User: An asparagine in a loop of the target, a possible adhesin/hemolysin from Eubacteriales, sits where this nanobody's CDR1 and CDR2 meet. What surrounds it?

Target: MFESALGYNKSNADVLMKQIYDKLSKSGAIVGKLDQYGQRYTVDMLIEGVNGKVATVRTGWILKTGSNIPELTTIYVK

Starting nanobody: QVQLQESGGGLVQAGGSLRLSCAASGSISSTDVVGWYRQAPGKQREFVAISFPRGNLYAGSVKGRFTISRDNAKNTVYLQMNSLEPEDTAVYYCNVRRGYVQYWGQGTQVTVSA

The predicted pose of the binder on its target:
């Protein structure tokens, strides 16, 4: 899905991840479940592919109990 | 142990701005997660914004209007609130999260009139 839609794969995944982190604070978050593992968030963002295409990507995050860094848990093109 | 005290709330007309401050009695570490939450009468407390070492997260309802910041040297967390709407009326609570422990302030009232 990511390769055909946006041209990202294992060899250039760091470019995708940099864009995601750069856009995280510029996007609205929808708060998700809070449980013993942590507080979850969903953040939709526009991602530019290395192939010049643009798509809306849904990202899922968890701020684990005891952690100070949200961790990406899910990612997919909408 | 950290004690938090919010200030800067008050009555403001829609479209106006307020800056909330949250003074901590102890040190705020650069690795702490700091945040703002709010609670309107009869509703549950809801997420507004958090700041963590690498960035910020905002509720969709406040994105683009509110900005969280902090001054670790002054042990103070801020919330700049612009383009205020009546639906922003609530008690605003400061939160500092350090590992498994959370510290909460007592809250400051923000009232936005139409």
């Amino acid at each position: 899905m990511f390769e055909s839609a946006l041209g990202y794969n294992k060899s250039n995944a760091d470019v995708l991840m940099k864009q995601i982190y750069d856009k995280l604070s510029k996007s609205g978050a929808i708060v998700g479940k809070l449980d013993q593992y942590g507080q979850r968030y969903t953040v939709d963002m526009l991602i530019e592919g290395v192939n010049g295409k643009v798509a809306t990507v849904r990202t899922g995050w968890i701020l684990k109990t005891g952690s100070n860094i949200p961790e990406l848990t899910t990612i997919y093109v909408k | 142990q950290v004690q938090l005290q919010e200030s800067g709330g008050g009555l403001v007309q829609a479209g106006g701005s307020l800056r909330l401050s949250c003074a901590a009695s102890g040190s705020i570490s650069s690795t702490d997660v700091v945040g703002w939450y709010r609670q309107a009468p009869g509703k549950q407390r809801e997420f507004v914004a958090i700041s963590f070492p690498r960035g910020n997260l905002y509720a969709g309802s406040v994105k683009g209007r509110f900005t969280i910041s902090r001054d670790n040297a002054k042990n103070t967390v801020y919330l700049q609130m612009n383009s205020l709407e009546p639906e922003d009326t609530a008690v605003y609570y400061c939160n500092v999260r350090r590992g498994y422990v959370q510290y909460w302030g007592q809250g400051t009232q923000v009232t936005v009139s139409a």

Model: That is target Asn68, with each chain numbered sequentially rather than by an antibody scheme. CDR2 also covers target Leu24, Tyr41 and Pro70 and pairs with the backbone of target Ala29, while CDR3 reaches target Leu63 to Gly66. Every structure and outcome here reflects how a prediction model sees the interface, and none is a laboratory measurement.

User: The first trial makes N56Q and Y58W in CDR2. Asn56 grazes target Leu24 and Ser25, and Tyr58 pairs backbones with target Ala29.

Model: The pair comes out ahead in the prediction and becomes the working design. Gln56 gains a backbone hydrogen bond to target Ser25 and Trp58 keeps the pairing, though binder Ile50 loosens from target Tyr41. The new bond may explain the gain, but neither substitution is isolated.

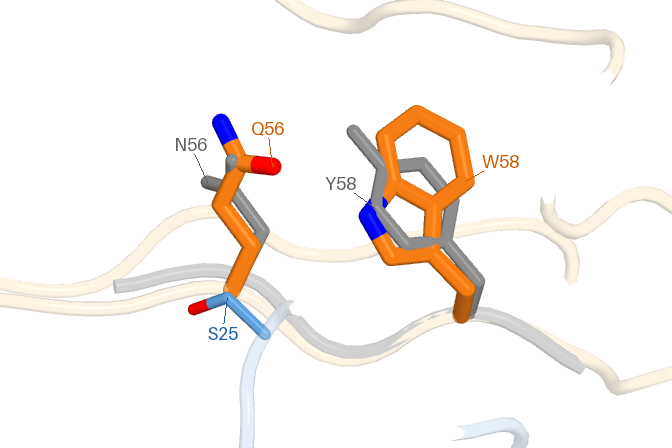
Y58W and N56Q near target Ser25, with old side chains gray, new ones orange and target residues blue. Only one of the repeated predictions is pictured each time, with dashes for its possible hydrogen bonds; the discussion ignores those that don't recur across predictions.

User: What about P53Y with G99R? Pro53 rests on target Asn68, and Gly99 in CDR3 skims target Gly66.

Model: This scores below the working design and is dropped. Arg99 makes a backbone hydrogen bond to target Asn68, but Tyr53 finds no steady partner. Losing the proline's packing may outweigh the new bond.

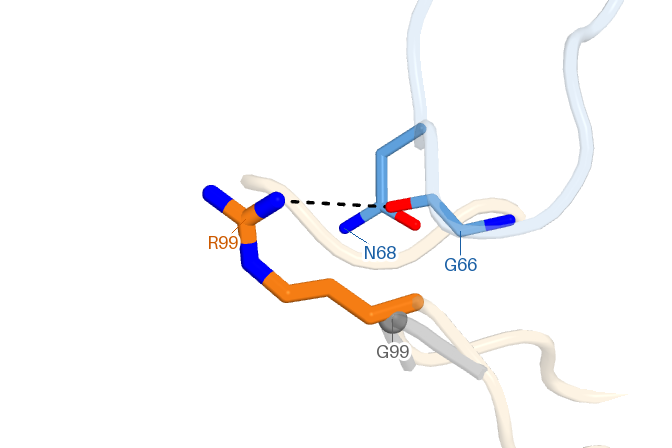
G99R beside target Gly66 and Asn68.

User: And T31V, L57I and Y100G? Thr31's backbone bonds to target Asn68, Leu57 lies against target Leu24, Ala29 and Tyr41, and Tyr100 covers target Thr65 and Gly66.

Model: The set underperforms in silico and is discarded. Ile57 meets target Leu24, Tyr41 and Pro70, but Val31 and Gly100 only brush the target loop, and binder Pro53 stops packing there. A looser hold on that loop is a plausible cause.

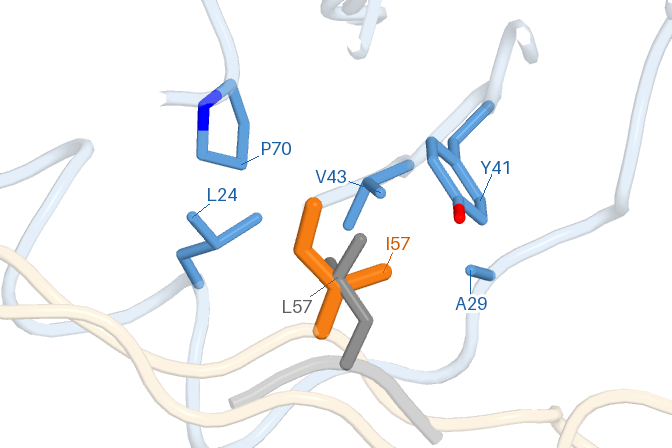
L57I among target Leu24, Ala29, Tyr41 and Pro70.

User: How do I50V and F52L fare? Ile50 lightly touches target Tyr41 and Leu63, and Phe52 sits on target Pro70.

Model: Together they are predicted to be very damaging, and neither is kept. The nanobody has no reliable placement, so contacts cannot explain why. Shrinking both side chains might leave the hydrophobic patch underfilled.

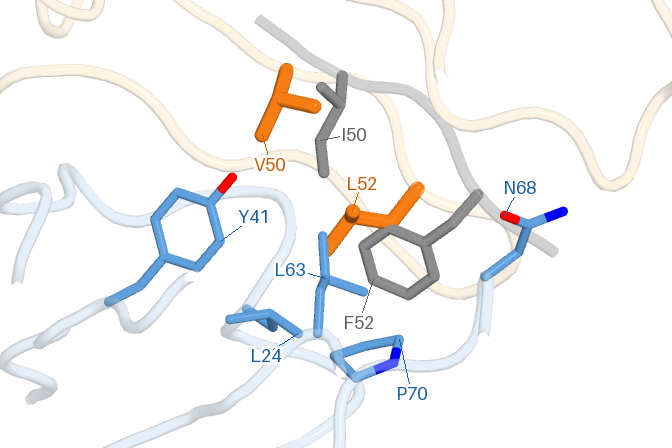
F52L and I50V near target Tyr41, Leu63 and Pro70.

User: What if F52R alone replaces that ring on target Pro70?

Model: It falls far behind in the prediction and is rejected. No dependable complex emerges, but a charged side chain probably suits these nonpolar surroundings poorly.

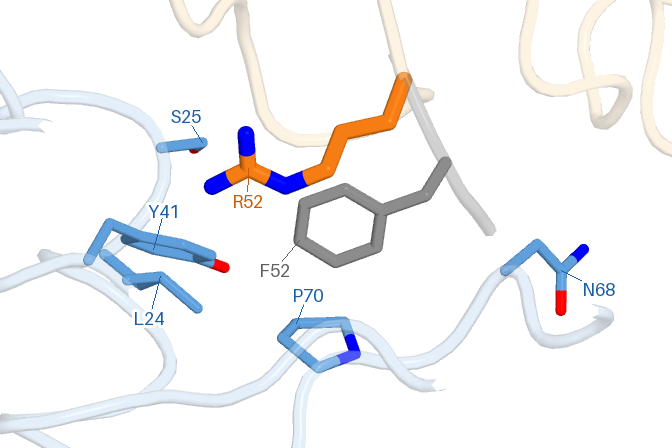
F52R near target Leu24, Tyr41 and Pro70.

User: And F52L by itself, at the same contact?

Model: It scores far below the working design, again without a trustworthy pose, so Phe52 stays. This substitution is enough to cause the loss without I50V. In this version of CDR2, the ring may be needed to seat the loop.

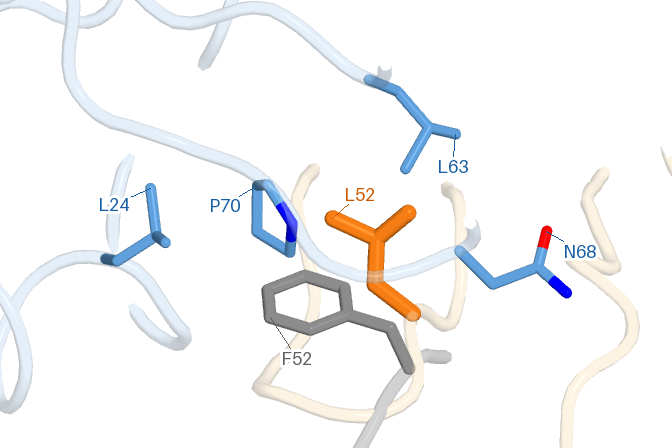
F52L near target Leu24, Leu63 and Pro70.

User: Consider I50V, P53Y and W58R. Ile50 grazes target Tyr41 and Leu63, Pro53 leans on target Asn68, and Trp58 pairs with target Ala29.

Model: This comes out far ahead in the prediction and is the new working design. Val50 packs against target Tyr41. Tyr53 pairs backbones with target Asn68 and lies against it and Ile69. Arg58 keeps the pairing with target Ala29 and bonds to the backbone of target Ser25.

Elsewhere, binder Phe52 gains target Leu24 and Leu63, binder Ser30 takes over Thr31's bond, and binder Arg97 releases target Leu63 and Lys64. CDR2 seems to settle differently, anchored on both sides. Removing proline frees a backbone NH for bonding, yet P53Y forms no such bond alongside G99R, so the credit stays with the combination.

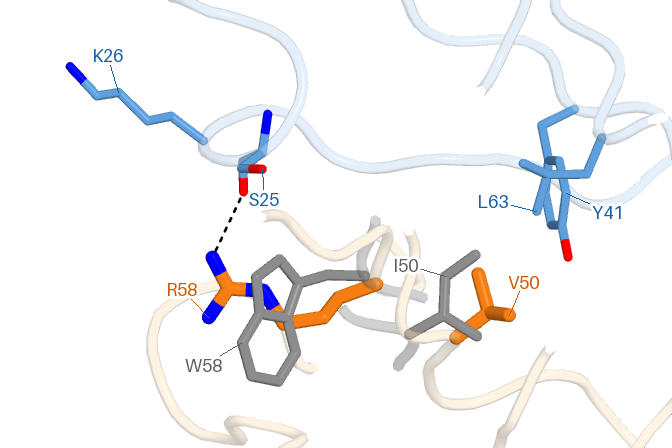
W58R and I50V with target Ser25, Lys26, Tyr41 and Leu63.

User: What does A59S do? Ala59 just reaches target Gly28 and Ala29.

Model: It is predicted to be harmless but brings no gain, so Ala59 remains. Serine makes the same faint contacts, and its hydroxyl apparently adds nothing.

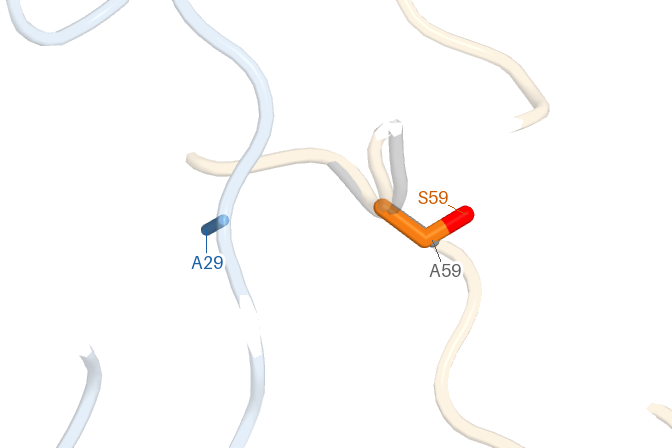
A59S beside target Ala29.

User: And Y53G? Tyr53 pairs with the backbone of target Asn68 and packs against it and Ile69.

Model: Glycine is predicted to be harmful and is not adopted. The backbone bond survives, but the packing disappears, and binder Leu57 loses target Ala29. A side chain here probably both covers the target loop and limits CDR2's flexibility.

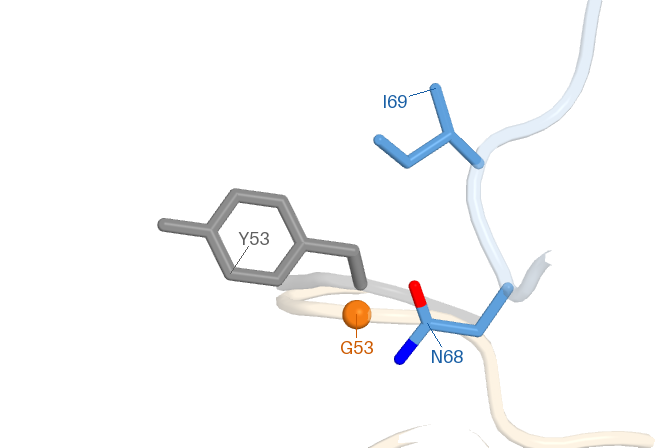
Y53G beside target Asn68 and Ile69.

User: How about A59Y, at the alanine skimming target Gly28 and Ala29?

Model: It underperforms badly in silico and is set aside. Tyr59 only grazes target Ala29, and binder Arg97 loses its contact with target Leu34. These contacts hardly explain so large a drop, though the tolerance of serine suggests room for only a small residue.

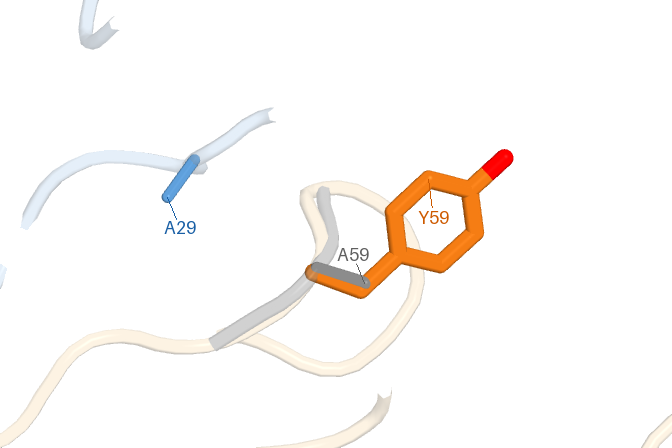
A59Y beside target Ala29.

User: F52L comes up on the current working design, where Phe52 touches target Leu24, Leu63 and Pro70.

Model: Here it is predicted to be advantageous, and it is carried forward. Leu52 keeps target Leu63 and Pro70, while binder Leu57 loses target Ala29 and binder Arg97 loses a bond to target Leu63's backbone. Those losses do not explain a gain.

The same substitution is very damaging in the earlier predictions, even with Val50. Tyr53 and Arg58 have arrived since, so perhaps their anchoring lets a smaller hydrophobic residue fit.

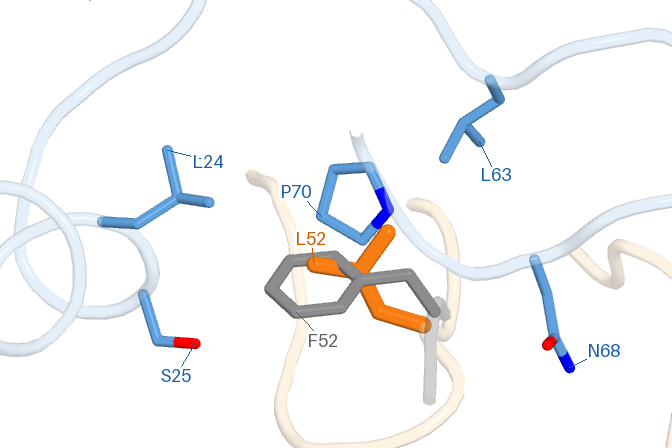
F52L among target Leu24, Leu63 and Pro70.

User: What of T31N, Y53F and G99Y? Thr31 brushes target Gly66 to Asn68, Tyr53 holds target Asn68 and Ile69, and Gly99 skims target Thr65 and Gly66.

Model: The trial scores level with the working design, which stands. Asn31 stays peripheral, and Tyr99 packs against target Thr65 and Gly66 with no net benefit. Phe53 keeps the tyrosine's contacts, suggesting the hydroxyl is dispensable.

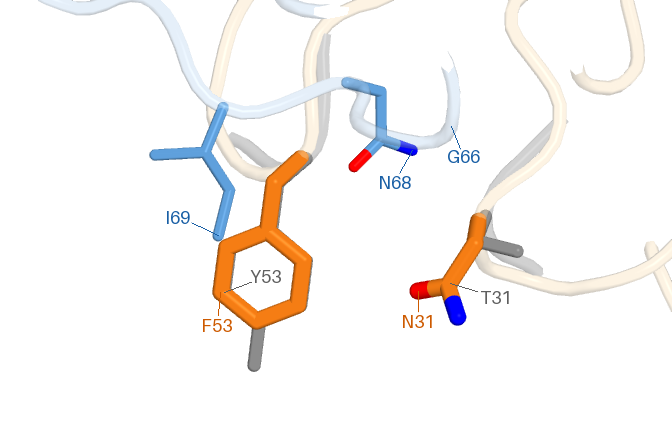
Y53F and T31N near target Gly66, Asn68 and Ile69.

User: Y53I replaces the ring lying on target Asn68 and Ile69 with a branched chain. What happens?

Model: It is predicted to be tolerated, with no advantage, so Tyr53 stays. Isoleucine preserves both the backbone bond and the packing, so aromaticity seems unnecessary.

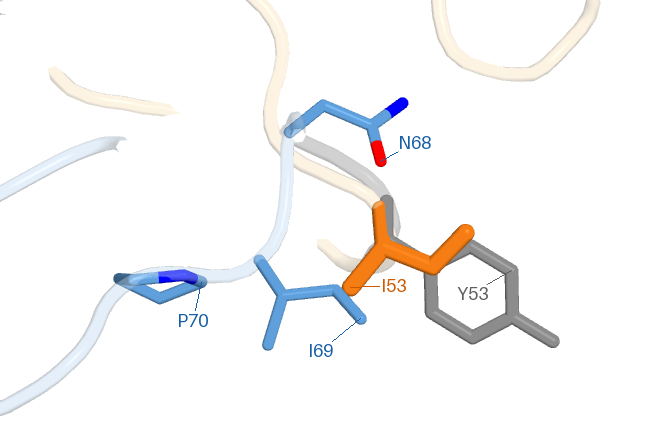
Y53I beside target Asn68, Ile69 and Pro70.

User: And Y53S with G99K, changing that same tyrosine and the glycine near target Thr65 and Gly66?

Model: The prediction is essentially unchanged, and so is the working design. Even serine keeps the bond and packing that tyrosine makes, while Lys99 scarcely reaches the target. Set against glycine, this suggests a small side chain suffices at binder position 53.

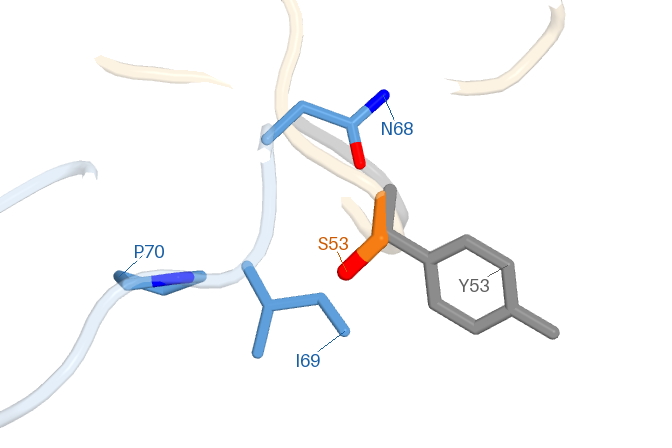
Y53S beside target Asn68, Ile69 and Pro70.

User: Take Y53P, Q56P and R58Y. Tyr53 bonds to target Asn68, Gln56 to target Ser25, and Arg58 to target Ser25 and Ala29.

Model: This is predicted to be very harmful and is not retained. Pro53 still touches target Asn68, but of those bonds only the pairing with target Ala29 survives. Binder Lys63 picks up target Ser25 and Lys26, while binder Val33 loses target Leu63. Proline has no backbone NH and tyrosine lacks arginine's flexible donor group, so lost hydrogen bonds are a likely cause, though no single substitution can be blamed.

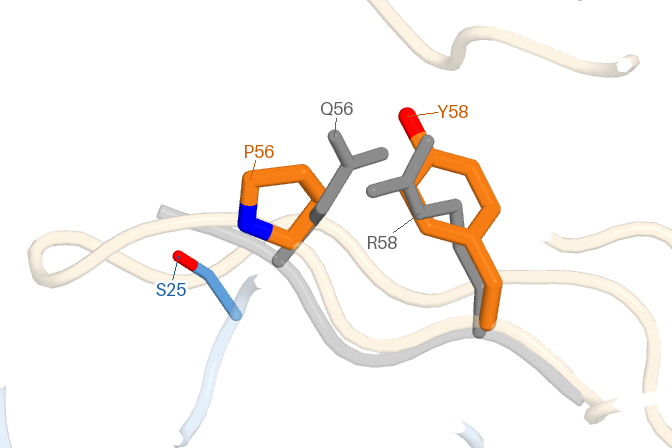
R58Y and Q56P near target Ser25.

User: What about Q56Y and R97I? Gln56's backbone bonds to target Ser25, and Arg97 in CDR3 rests on target Gln39.

Model: They come out even in the prediction and are not taken up. Tyr56 trades the bond for packing on target Ser25, and Ile97 touches target Leu34 and Gln39. Binder Gln102 gains target Leu34 while binder Tyr100 loses target Thr65, so gains and losses may cancel.

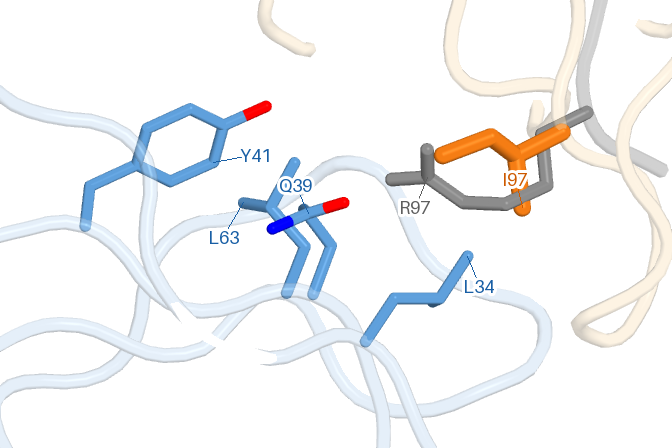
R97I near target Leu34, Gln39 and Tyr41.

User: How do L52Y and L57K do? Leu52 contacts target Leu63 and Pro70, and Leu57 contacts target Leu24 and Tyr41.

Model: They score far below the working design, which keeps both leucines. The complex is too uncertain to read contacts from. A bulkier, more polar ring and a charge may disrupt the hydrophobic center, but their effects cannot be separated.

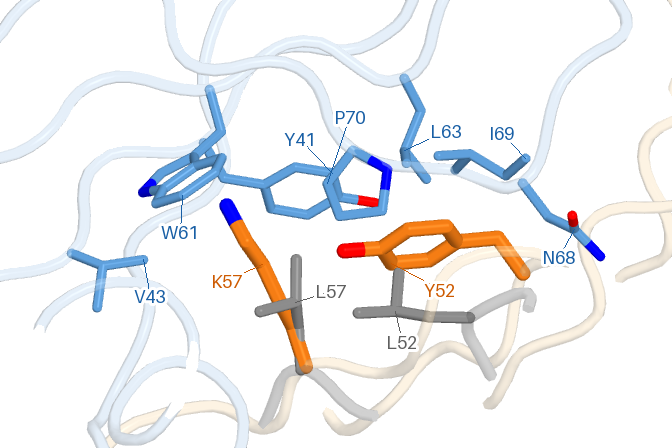
L57K and L52Y laid onto the earlier design's pose, near target Tyr41, Leu63 and Pro70.

User: And Y53E, G55R and L57Y? Tyr53 holds target Asn68 and Ile69, Gly55 grazes target Ser25, and Leu57 lies on target Leu24 and Tyr41.

Model: The set lands far behind in the prediction and is dropped. Without a credible pose, the cause is uncertain. Tyrosine may crowd the leucine's space, the new charges may fit poorly, or the CDR2 turn may need its glycine.

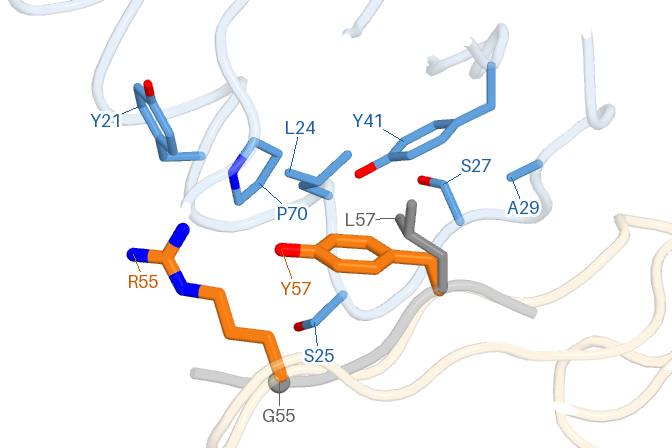
L57Y and G55R near target Leu24, Ser25 and Tyr41.

User: Which design is best overall, and what does this target want?

Model: The best carries I50V, F52L, P53Y, N56Q and Y58R. It far outperforms the start in silico, with a confidently predicted interface.

Final design: QVQLQESGGGLVQAGGSLRLSCAASGSISSTDVVGWYRQAPGKQREFVAVSLYRGQLRAGSVKGRFTISRDNAKNTVYLQMNSLEPEDTAVYYCNVRRGYVQYWGQGTQVTVSA

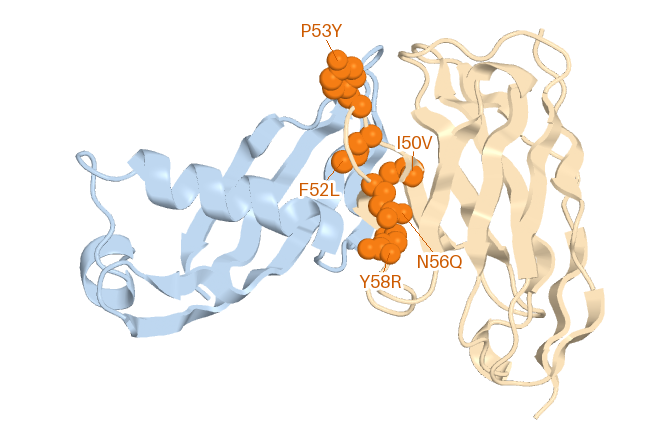
The final complex, with the target pale blue, the binder pale orange and side chains that differ from the start as orange spheres.

The predictions favor a hydrophobic center in CDR2: Val50 on target Tyr41, Leu52 on target Leu63 and Pro70, and Leu57 on target Leu24 and Tyr41, with framework Phe47 alongside. Leucine beats phenylalanine at 52 only in the design that already has Tyr53 and Arg58.

They also favor hydrogen bonds to the target's backbone around that center. Binder position 53 pairs with target Asn68 and appears to need a free NH and a side chain, with tyrosine, phenylalanine, isoleucine and serine all serving. Binder Arg58 holds target Ser25 and Ala29. Binder positions 31, 56, 97 and 99 accept some variation, while 59 fares best small.

The predictions argue against glycine at 53, tyrosine at 59 and arginine at 52. Less certainly, because these appear only in combinations, they disfavor proline at 53 or 56, tyrosine at 52, arginine at 55, lysine or tyrosine at 57, and glycine at 100.